User: The target is a Clp R domain-containing protein from Actinomycetospora. Its site is a patch of helices and adjoining loops.

Target sequence: MPIDRSAAGSWAGLTAAREHAAAQGASSVGTQHVLLALLRREAVESGTVLRGAGADTPAVVAALQGITGVGARPHPVPVERVSVSPRVGALLRRASAGTDAPTDLGVLGQLLEEGGEPSLAHLVLTSLGARRRALVALRGATAAAAVGHEGGELVPG

Starting 64-residue minibinder: MSKMEQLIAANRRSRAGEISTAERLRQFAEIMGVKVTPEEIEKADRFAPTGDFANLLEDILARQ

Modelled complex:
């Protein structure tokens, strides 16, 4: 899937998500790779939410390996061959506000609030006891970001 | 026994060569309470040992 066809292609974490998929020998980005990208060093806000909930990178990797049985991979896939799965594409479109690029907190929000169908990311977070804690922390972080975005000039909500 | 403990046990048996990748997928589906198709079982052999097996599990979960 061409990355530049949608708002999904503009998410700053997508490169990291594709790198995670490539290193794991996956030809497409799944929700587990989005979760790992939200933990990248540059993703301060989403990383703080996830680590505070108990879902740091080592915990996520270990839980994912336990759920899938997929451990060390024999051969990475070239990153340029890694597509965005339809599920992740839809997730990223929902995280965007129309034409705006999705933010890490927006992507995390969509990842945590996936409707009635579980995802690997959801299973990982649930197995760590982290999903509800992350959702609560996200609401606080989203409120703080909204105030900072408005610069405190008007009456915040 | 938790679903996570059951998955770990099944995955350990698979890594030990005691069960096939197709049987590992069947056990995942049973433990998680989801259905798999014959086509997905066939894909399981092609995807192991790659990360595409994990994406197959995600696709199965999404279909439920």
């Amino acid at each position: 899937m061409p990355i530049d066809r949608s708002a999904a292609g503009s998410w700053a974490g997508l490169t990291a998500a594709r790198e995670h998929a490539a290193a794991q020998g996956a030809s497409s980005v799944g929700t587990q790779h989005v979760l790992l990208a939200l933990l990248r060093r540059e993703a301060v806000e989403s990383g703080t939410v996830l680590r505070g909930a108990g879902a740091d990178t080592p915990a996520v990797v270990a839980a994912l390996q336990g759920i899938t049985g997929v451990g060390a991979r024999p051969h990475p896939v070239p990153v340029e061959r890694v597509s965005v799965s339809p599920r992740v594409g839809a997730l990223l479109r929902r995280a965007s506000a129309g034409t705006d690029a999705p933010t890490d907190l927006g992507v995390l929000g969509q990842l945590l609030e996936e409707g009635g169908e579980p995802s690997l990311a959801h299973l990982v977070l649930t197995s760590l006891g982290a999903r509800r804690r992350a959702l609560v922390a996200l609401r606080g972080a989203t409120a703080a970001a909204a105030v900072g975005h408005e610069g405190g000039e008007l009456v915040p909500g | 026994m938790s679903k996570m403990e059951q998955l770990i046990a099944a995955n350990r048996r698979s890594r030990a060569g005691e069960i096939s990748t197709a049987e590992r997928l069947r056990q995942f589906a049973e433990i998680m309470g989801v259905k798999v198709t014959p086509e997905e079982i066939e894909k399981a052999d092609r995807f192991a040992p790659t990360g595409d097996f994990a994406n197959l599990l995600e696709d199965i979960l999404a279909r439920q």

Model: All structures and binding effects here are computed, not measured. Each step edits the parent sequence, the best binder so far, which changes only when a variant surpasses it. Residues are the binder's unless marked as the target's.

User: The first step is E40D/P49E/L57M. Glu40 has no steady contact, loop residue Pro49 hydrogen-bonds through its backbone to target Arg73, and Leu57 touches target Thr68. Does the variant at least match the start?

Model: Yes, it is predicted to surpass it, and the edits carry forward. Met57 keeps the contact, Glu49 loses the bond, and Arg24 gains one to target Thr68's backbone. No single edit can be credited.

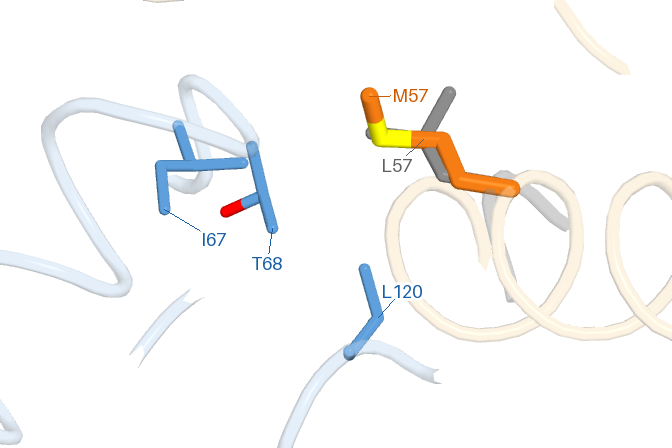
L57M beside target Ile67, Thr68 and Leu120, with the old side chain gray, the new orange and the target blue. Throughout, dashed lines are the polar contacts of just the one model drawn; the description keeps to bonds found in a majority of the models.

User: In helix 1, Leu7 grazes target Ile67 and Asn11 bonds to the target's Gly66 backbone. In helix 4, Glu58 bonds to target Thr31 and Leu120. Which way does binding move with L7Y/N11L/E58M?

Model: Sharply downward in the prediction, with no reliable pose. Removing two hydrogen-bonding side chains is a likely cause.

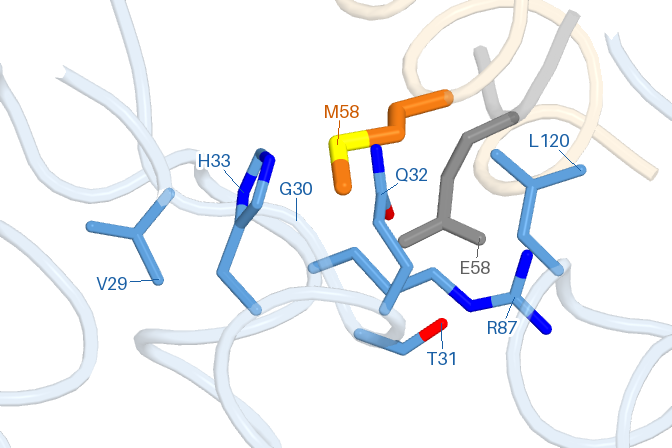
E58M overlaid on the earlier pose, near target Thr31, Arg87 and Leu120.

User: Arg24, in helix 2, bonds to target Thr68. Would I regret ordering R24Q?

Model: No, predicted binding improves, and the edit stays. Gln24 only brushes the target, but Asn11 adds a bond to target Gly69's backbone. The shorter side chain may let helix 1 settle better.

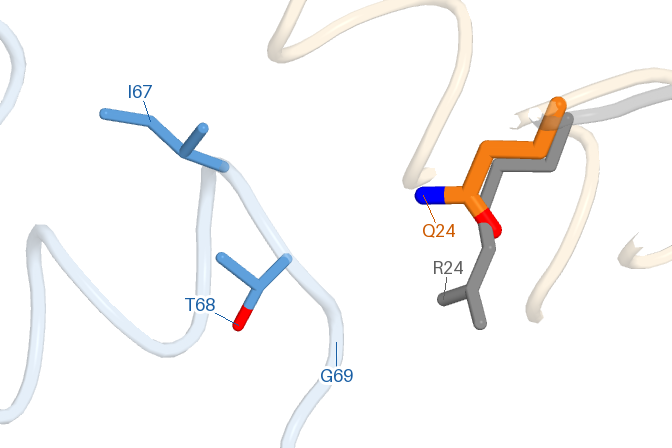
R24Q beside target Ile67, Thr68 and Gly69.

User: Met4 touches target Leu123 and Ser127, Leu7 touches target Ile67, and Asp52 bonds to target Ser27. Is M4I/L7Y/D52H stronger or weaker than the parent sequence?

Model: Much weaker, as modelled. Tyr7 gains a backbone bond, but His52 moves to target Gly25 and Asn11 loses bonds, which may outweigh it.

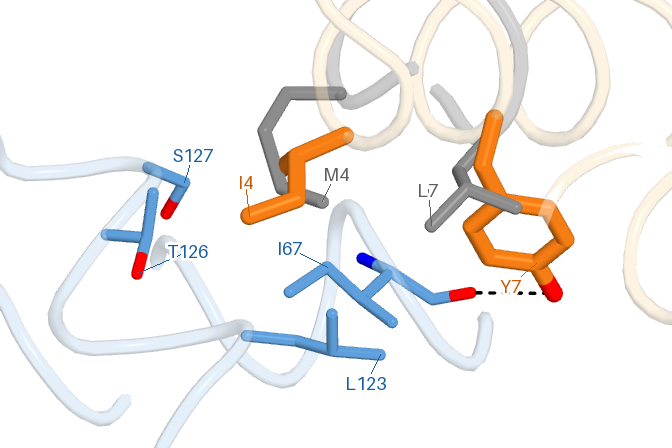
M4I/L7Y beside target Ile67, Leu123 and Ser127.

User: Asp52, early in helix 4, also rests on target Ala26. Up, down or flat after D52L?

Model: Predicted binding is flat, so Asp52 stays. Leucine lies against target Ala26 and Ser27, suggesting that packing can replace hydrogen bonding here.

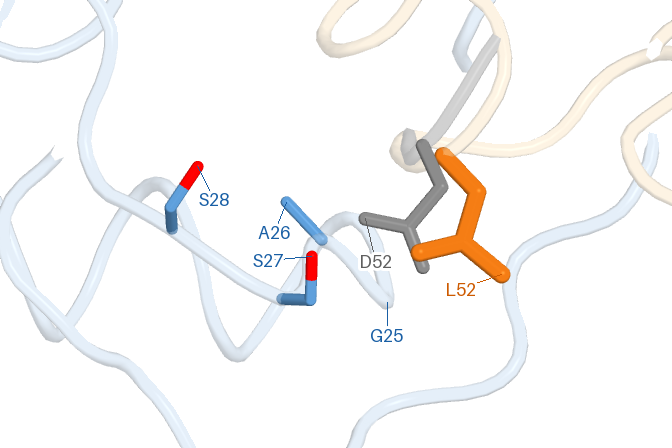
D52L beside target Ala26 and Ser27.

User: Met57 touches target Thr68, Glu58 bonds to target Thr31, and Leu61 touches target Pro118 and Ser119. Is M57E/E58R/L61F at least as good as the parent sequence?

Model: No, it is predicted to fall far short, without a dependable pose. Reversing position 58's charge near target Arg87 plausibly contributes.

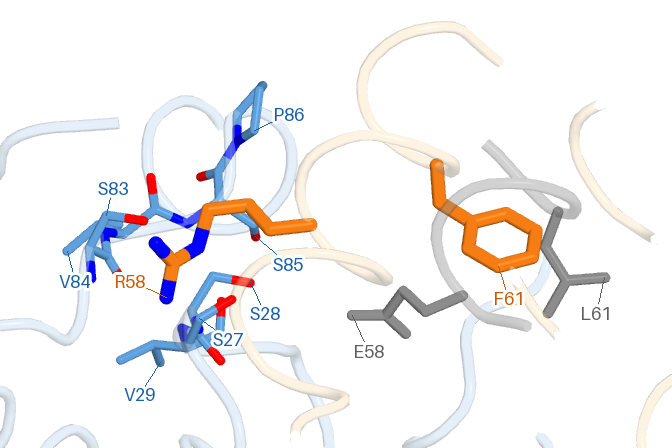
E58R/L61F overlaid on the earlier pose, with target Ser28, Val29 and Ser85.

User: Ile8 skims target Gly66, Phe53 skims target Thr68, and Glu58 holds target Thr31 and Leu120. Where does I8V/F53L/E58H take binding?

Model: Far downward, by prediction. The pose shifts and His58 bonds to target Ser28 and Gln32 instead, perhaps because histidine cannot replace the carboxylate.

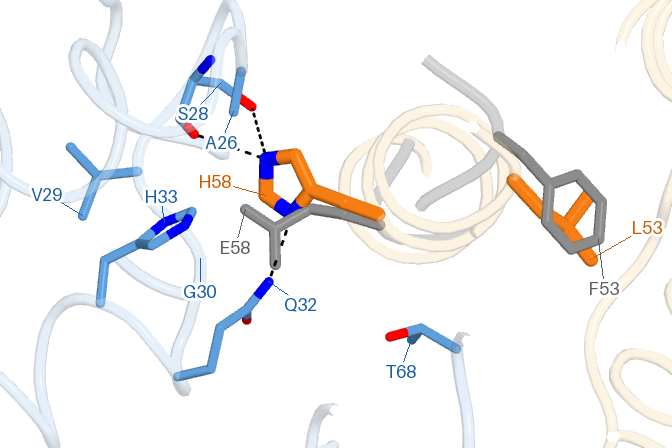
E58H/F53L near target Ser28, Gln32 and Thr68, with the old binder overlaid on the new pose.

User: Glu49 has no lasting contact. Would I regret E49Y?

Model: Not really; expected binding is unchanged, and Glu49 stays. Tyrosine only grazes the target around Gly69 and Arg73, so this position seems peripheral.

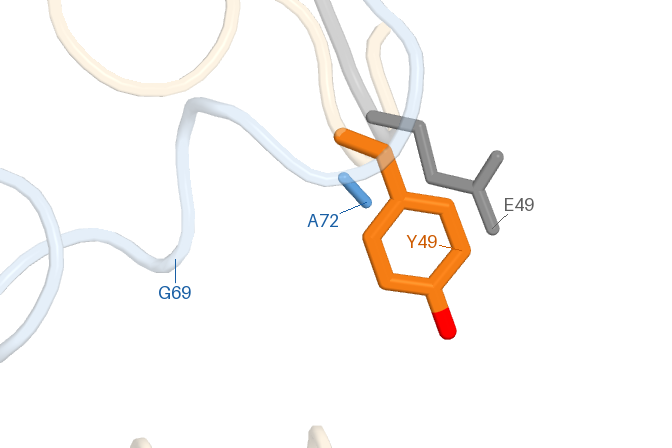
E49Y beside target Gly69 and Ala72.

User: Asp52 bonds to target Ser27, Leu61 touches target Pro118, and terminal Gln64 touches target Glu117. Is D52Q/L61Q/Q64K stronger or weaker?

Model: Far weaker in the prediction. The new glutamines find backbone bonds, but Lys64 loses contact and Gly51 loses its bond to target Gln24. Helix 4 may sit less well at both ends.

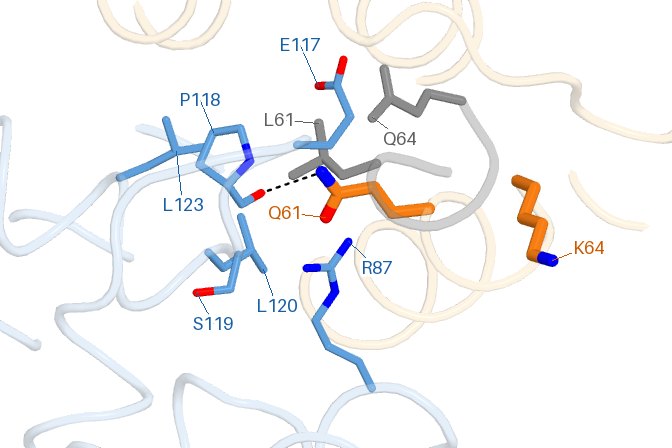
L61Q/Q64K beside target Glu117, Pro118 and Ser119.

User: Glu58 bonds to the backbone of target Thr31 and Leu120. Up, down or flat after E58W alone?

Model: Predicted binding is down steeply. In a shifted pose, Trp58 lies against target Ala26, Thr68 and Leu120 without those bonds. Bulk apparently cannot replace a carboxylate that accepts backbone hydrogen bonds.

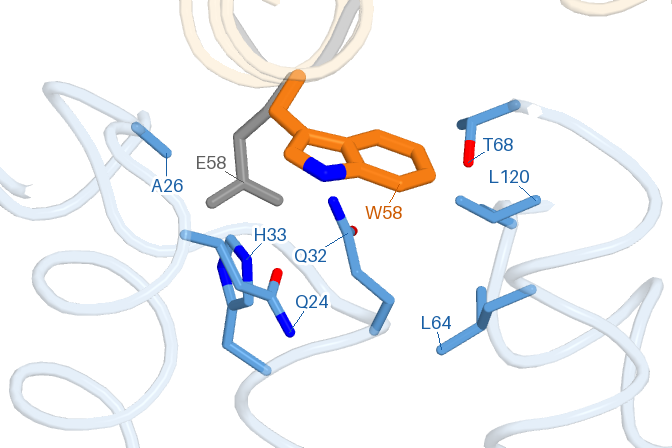
E58W near target Ala26, Thr68 and Leu120, with the old binder overlaid on the new pose.

User: Arg15 brushes target Gly69, Asp52 bonds to target Ser27, and Phe53 brushes target Thr68. Does R15I/D52Q/F53Q at least match the parent sequence?

Model: No, its computed binding falls far short. Gln52 again moves to target Gly25 while Gly51 loses its bond to target Gln24, which casts suspicion on that edit without isolating it.

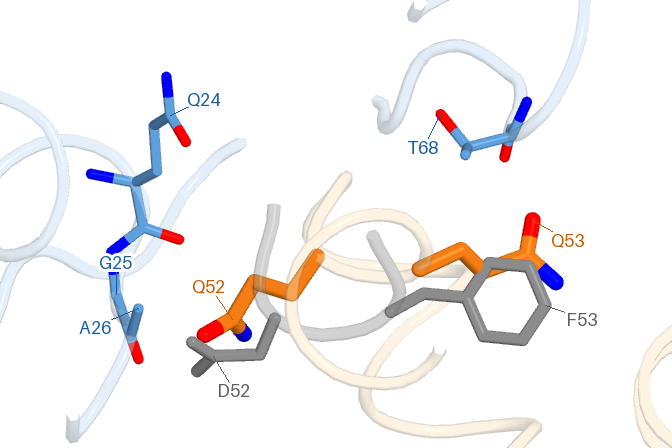
D52Q/F53Q near target Gln24, Gly25 and Thr68, with the old binder overlaid on the new pose.

User: Ala54 touches target Thr68, Asn55 bonds to target Ser28 and Gln32, and Leu61 touches target Pro118. Which way does A54S/N55L/L61I move binding?

Model: Downward, as modelled. Ile61 keeps its contacts and Ser54 bonds to target Gln32, but this probably fails to repay Asn55's lost bonds.

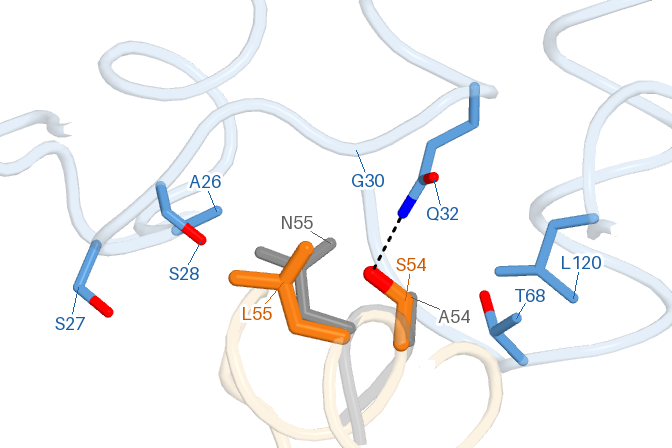
N55L/A54S beside target Ser28, Gln32 and Thr68.

User: Arg15 grazes target Gly69, Met32 rests on target Leu123, and Ala62 grazes target Arg87. Would I regret R15L/M32L/A62G?

Model: Not really; predicted binding holds level, and the parent sequence stands. Leu15 rests on target Gly69 and Leu32 on target Leu123, so the interface seems largely preserved.

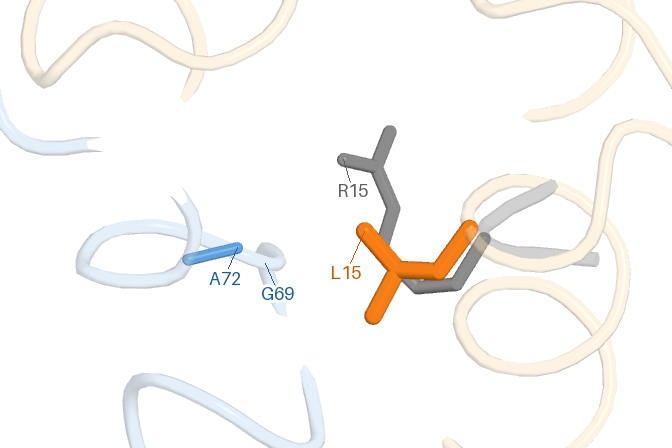
R15L beside target Gly69 and Ala72.

User: Arg15 and Glu49 make little or no contact, while Glu58 holds target Thr31 and Leu120. Is R15K/E49R/E58R stronger or weaker?

Model: Much weaker by prediction, with no trustworthy pose. Arginine at 58 cannot accept hydrogen bonds as glutamate does, and may repel target Arg87.

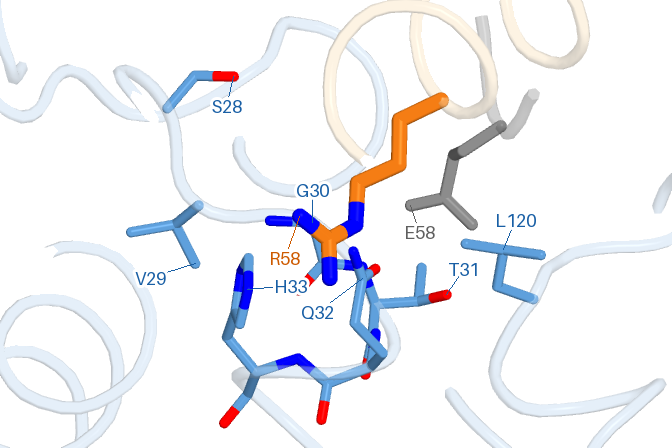
E58R overlaid on the earlier pose, near target Thr31, Gln32 and Leu120.

User: Met4 touches target Leu123 and Ser127, Glu58 lies against target Arg87, and Asp59 has no steady contact. Up, down or flat after M4V/E58D/D59E?

Model: Predicted binding is up, and these edits carry forward. Asp58 keeps the bonds to target Thr31 and Leu120 and adds a salt bridge with target Arg87, while Val4 touches target Thr126 and Ser127. The shorter acid may fit better, though this step doesn't isolate it.

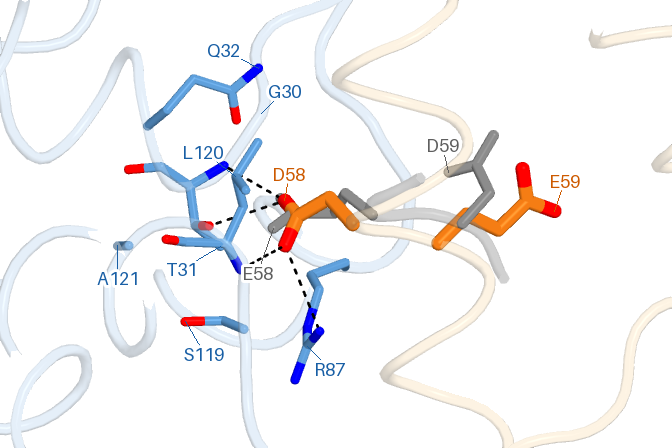
E58D/D59E beside target Thr31, Arg87 and Leu120.

User: Phe28 touches target Leu123, Asp58 pairs with target Arg87, and Gln64 touches target Pro118. Does F28H/D58F/Q64P at least equal the parent sequence?

Model: No, it is expected to fall far short, and its pose is uncertain. Losing the acid at 58 is the likeliest cause.

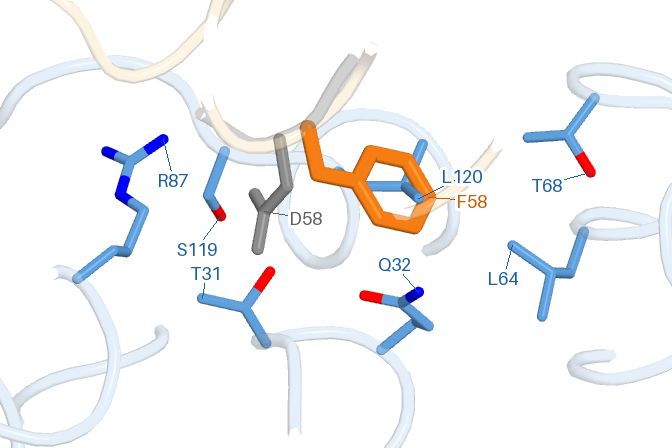
D58F overlaid on the earlier pose, near target Thr31, Arg87 and Leu120.

User: Val4 touches target Thr126, Phe28 touches target Leu123, and Leu61 touches target Pro118 and Ser119. Which way does binding go with V4I/F28L/L61F?

Model: Downward in the prediction. Leu28 loses contact and Phe61 moves to target Leu123, so poorer packing on the target's Pro118 loop may contribute.

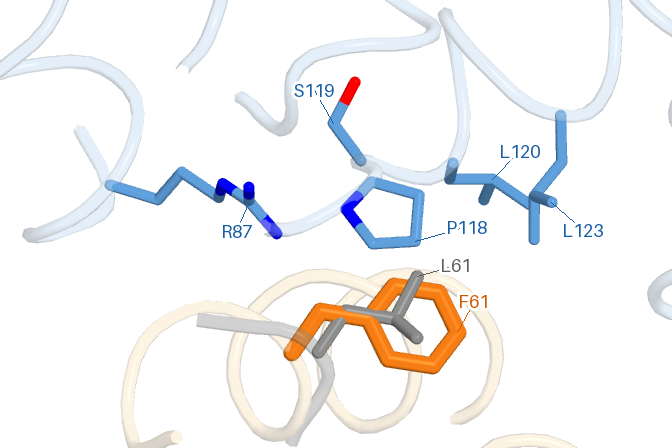
L61F beside target Pro118, Ser119 and Leu123.

User: Which design is best overall?

Model: The one carrying M4V/R24Q/E40D/P49E/L57M/E58D/D59E. It is predicted to bind far better than the start, with a confidently modelled interface.

Its sequence: MSKVEQLIAANRRSRAGEISTAEQLRQFAEIMGVKVTPEDIEKADRFAETGDFANLMDEILARQ

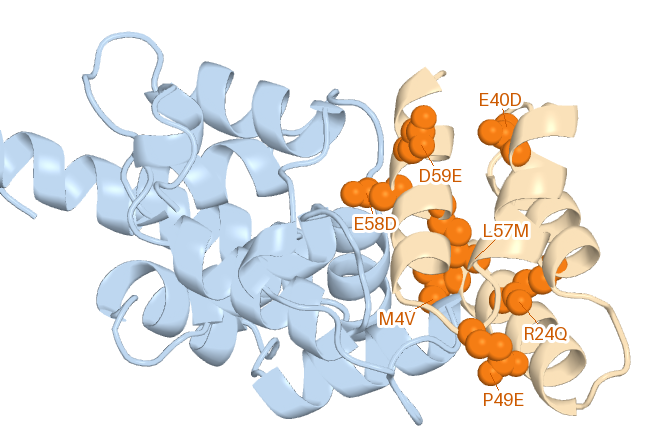
The final complex, with the target pale blue, the binder pale orange and changed side chains as orange spheres.

User: What does this target want from a binder?

Model: Above all, the predictions favor an acid at 58, aspartate in the best design, meeting target Thr31, Leu120 and Arg87. They also favor hydrogen-bonding asparagines at 11 and 55, though these change only alongside other edits, and glutamine over arginine at 24. Position 52 takes aspartate or leucine against target Ala26 and Ser27, beside Gly51's backbone bonds.

Nonpolar side chains complete the modelled interface: Leu7 and Ile8 on target Ile67, Phe28 and Met32 on target Leu123, Ala54 and Met57 on target Thr68, and Leu61 on target Pro118.

The predictions argue most clearly against neutral or positive residues at 58. More tentatively, from combined edits, they disfavor tyrosine at 7, glutamine or histidine at 52, and replacing Leu61.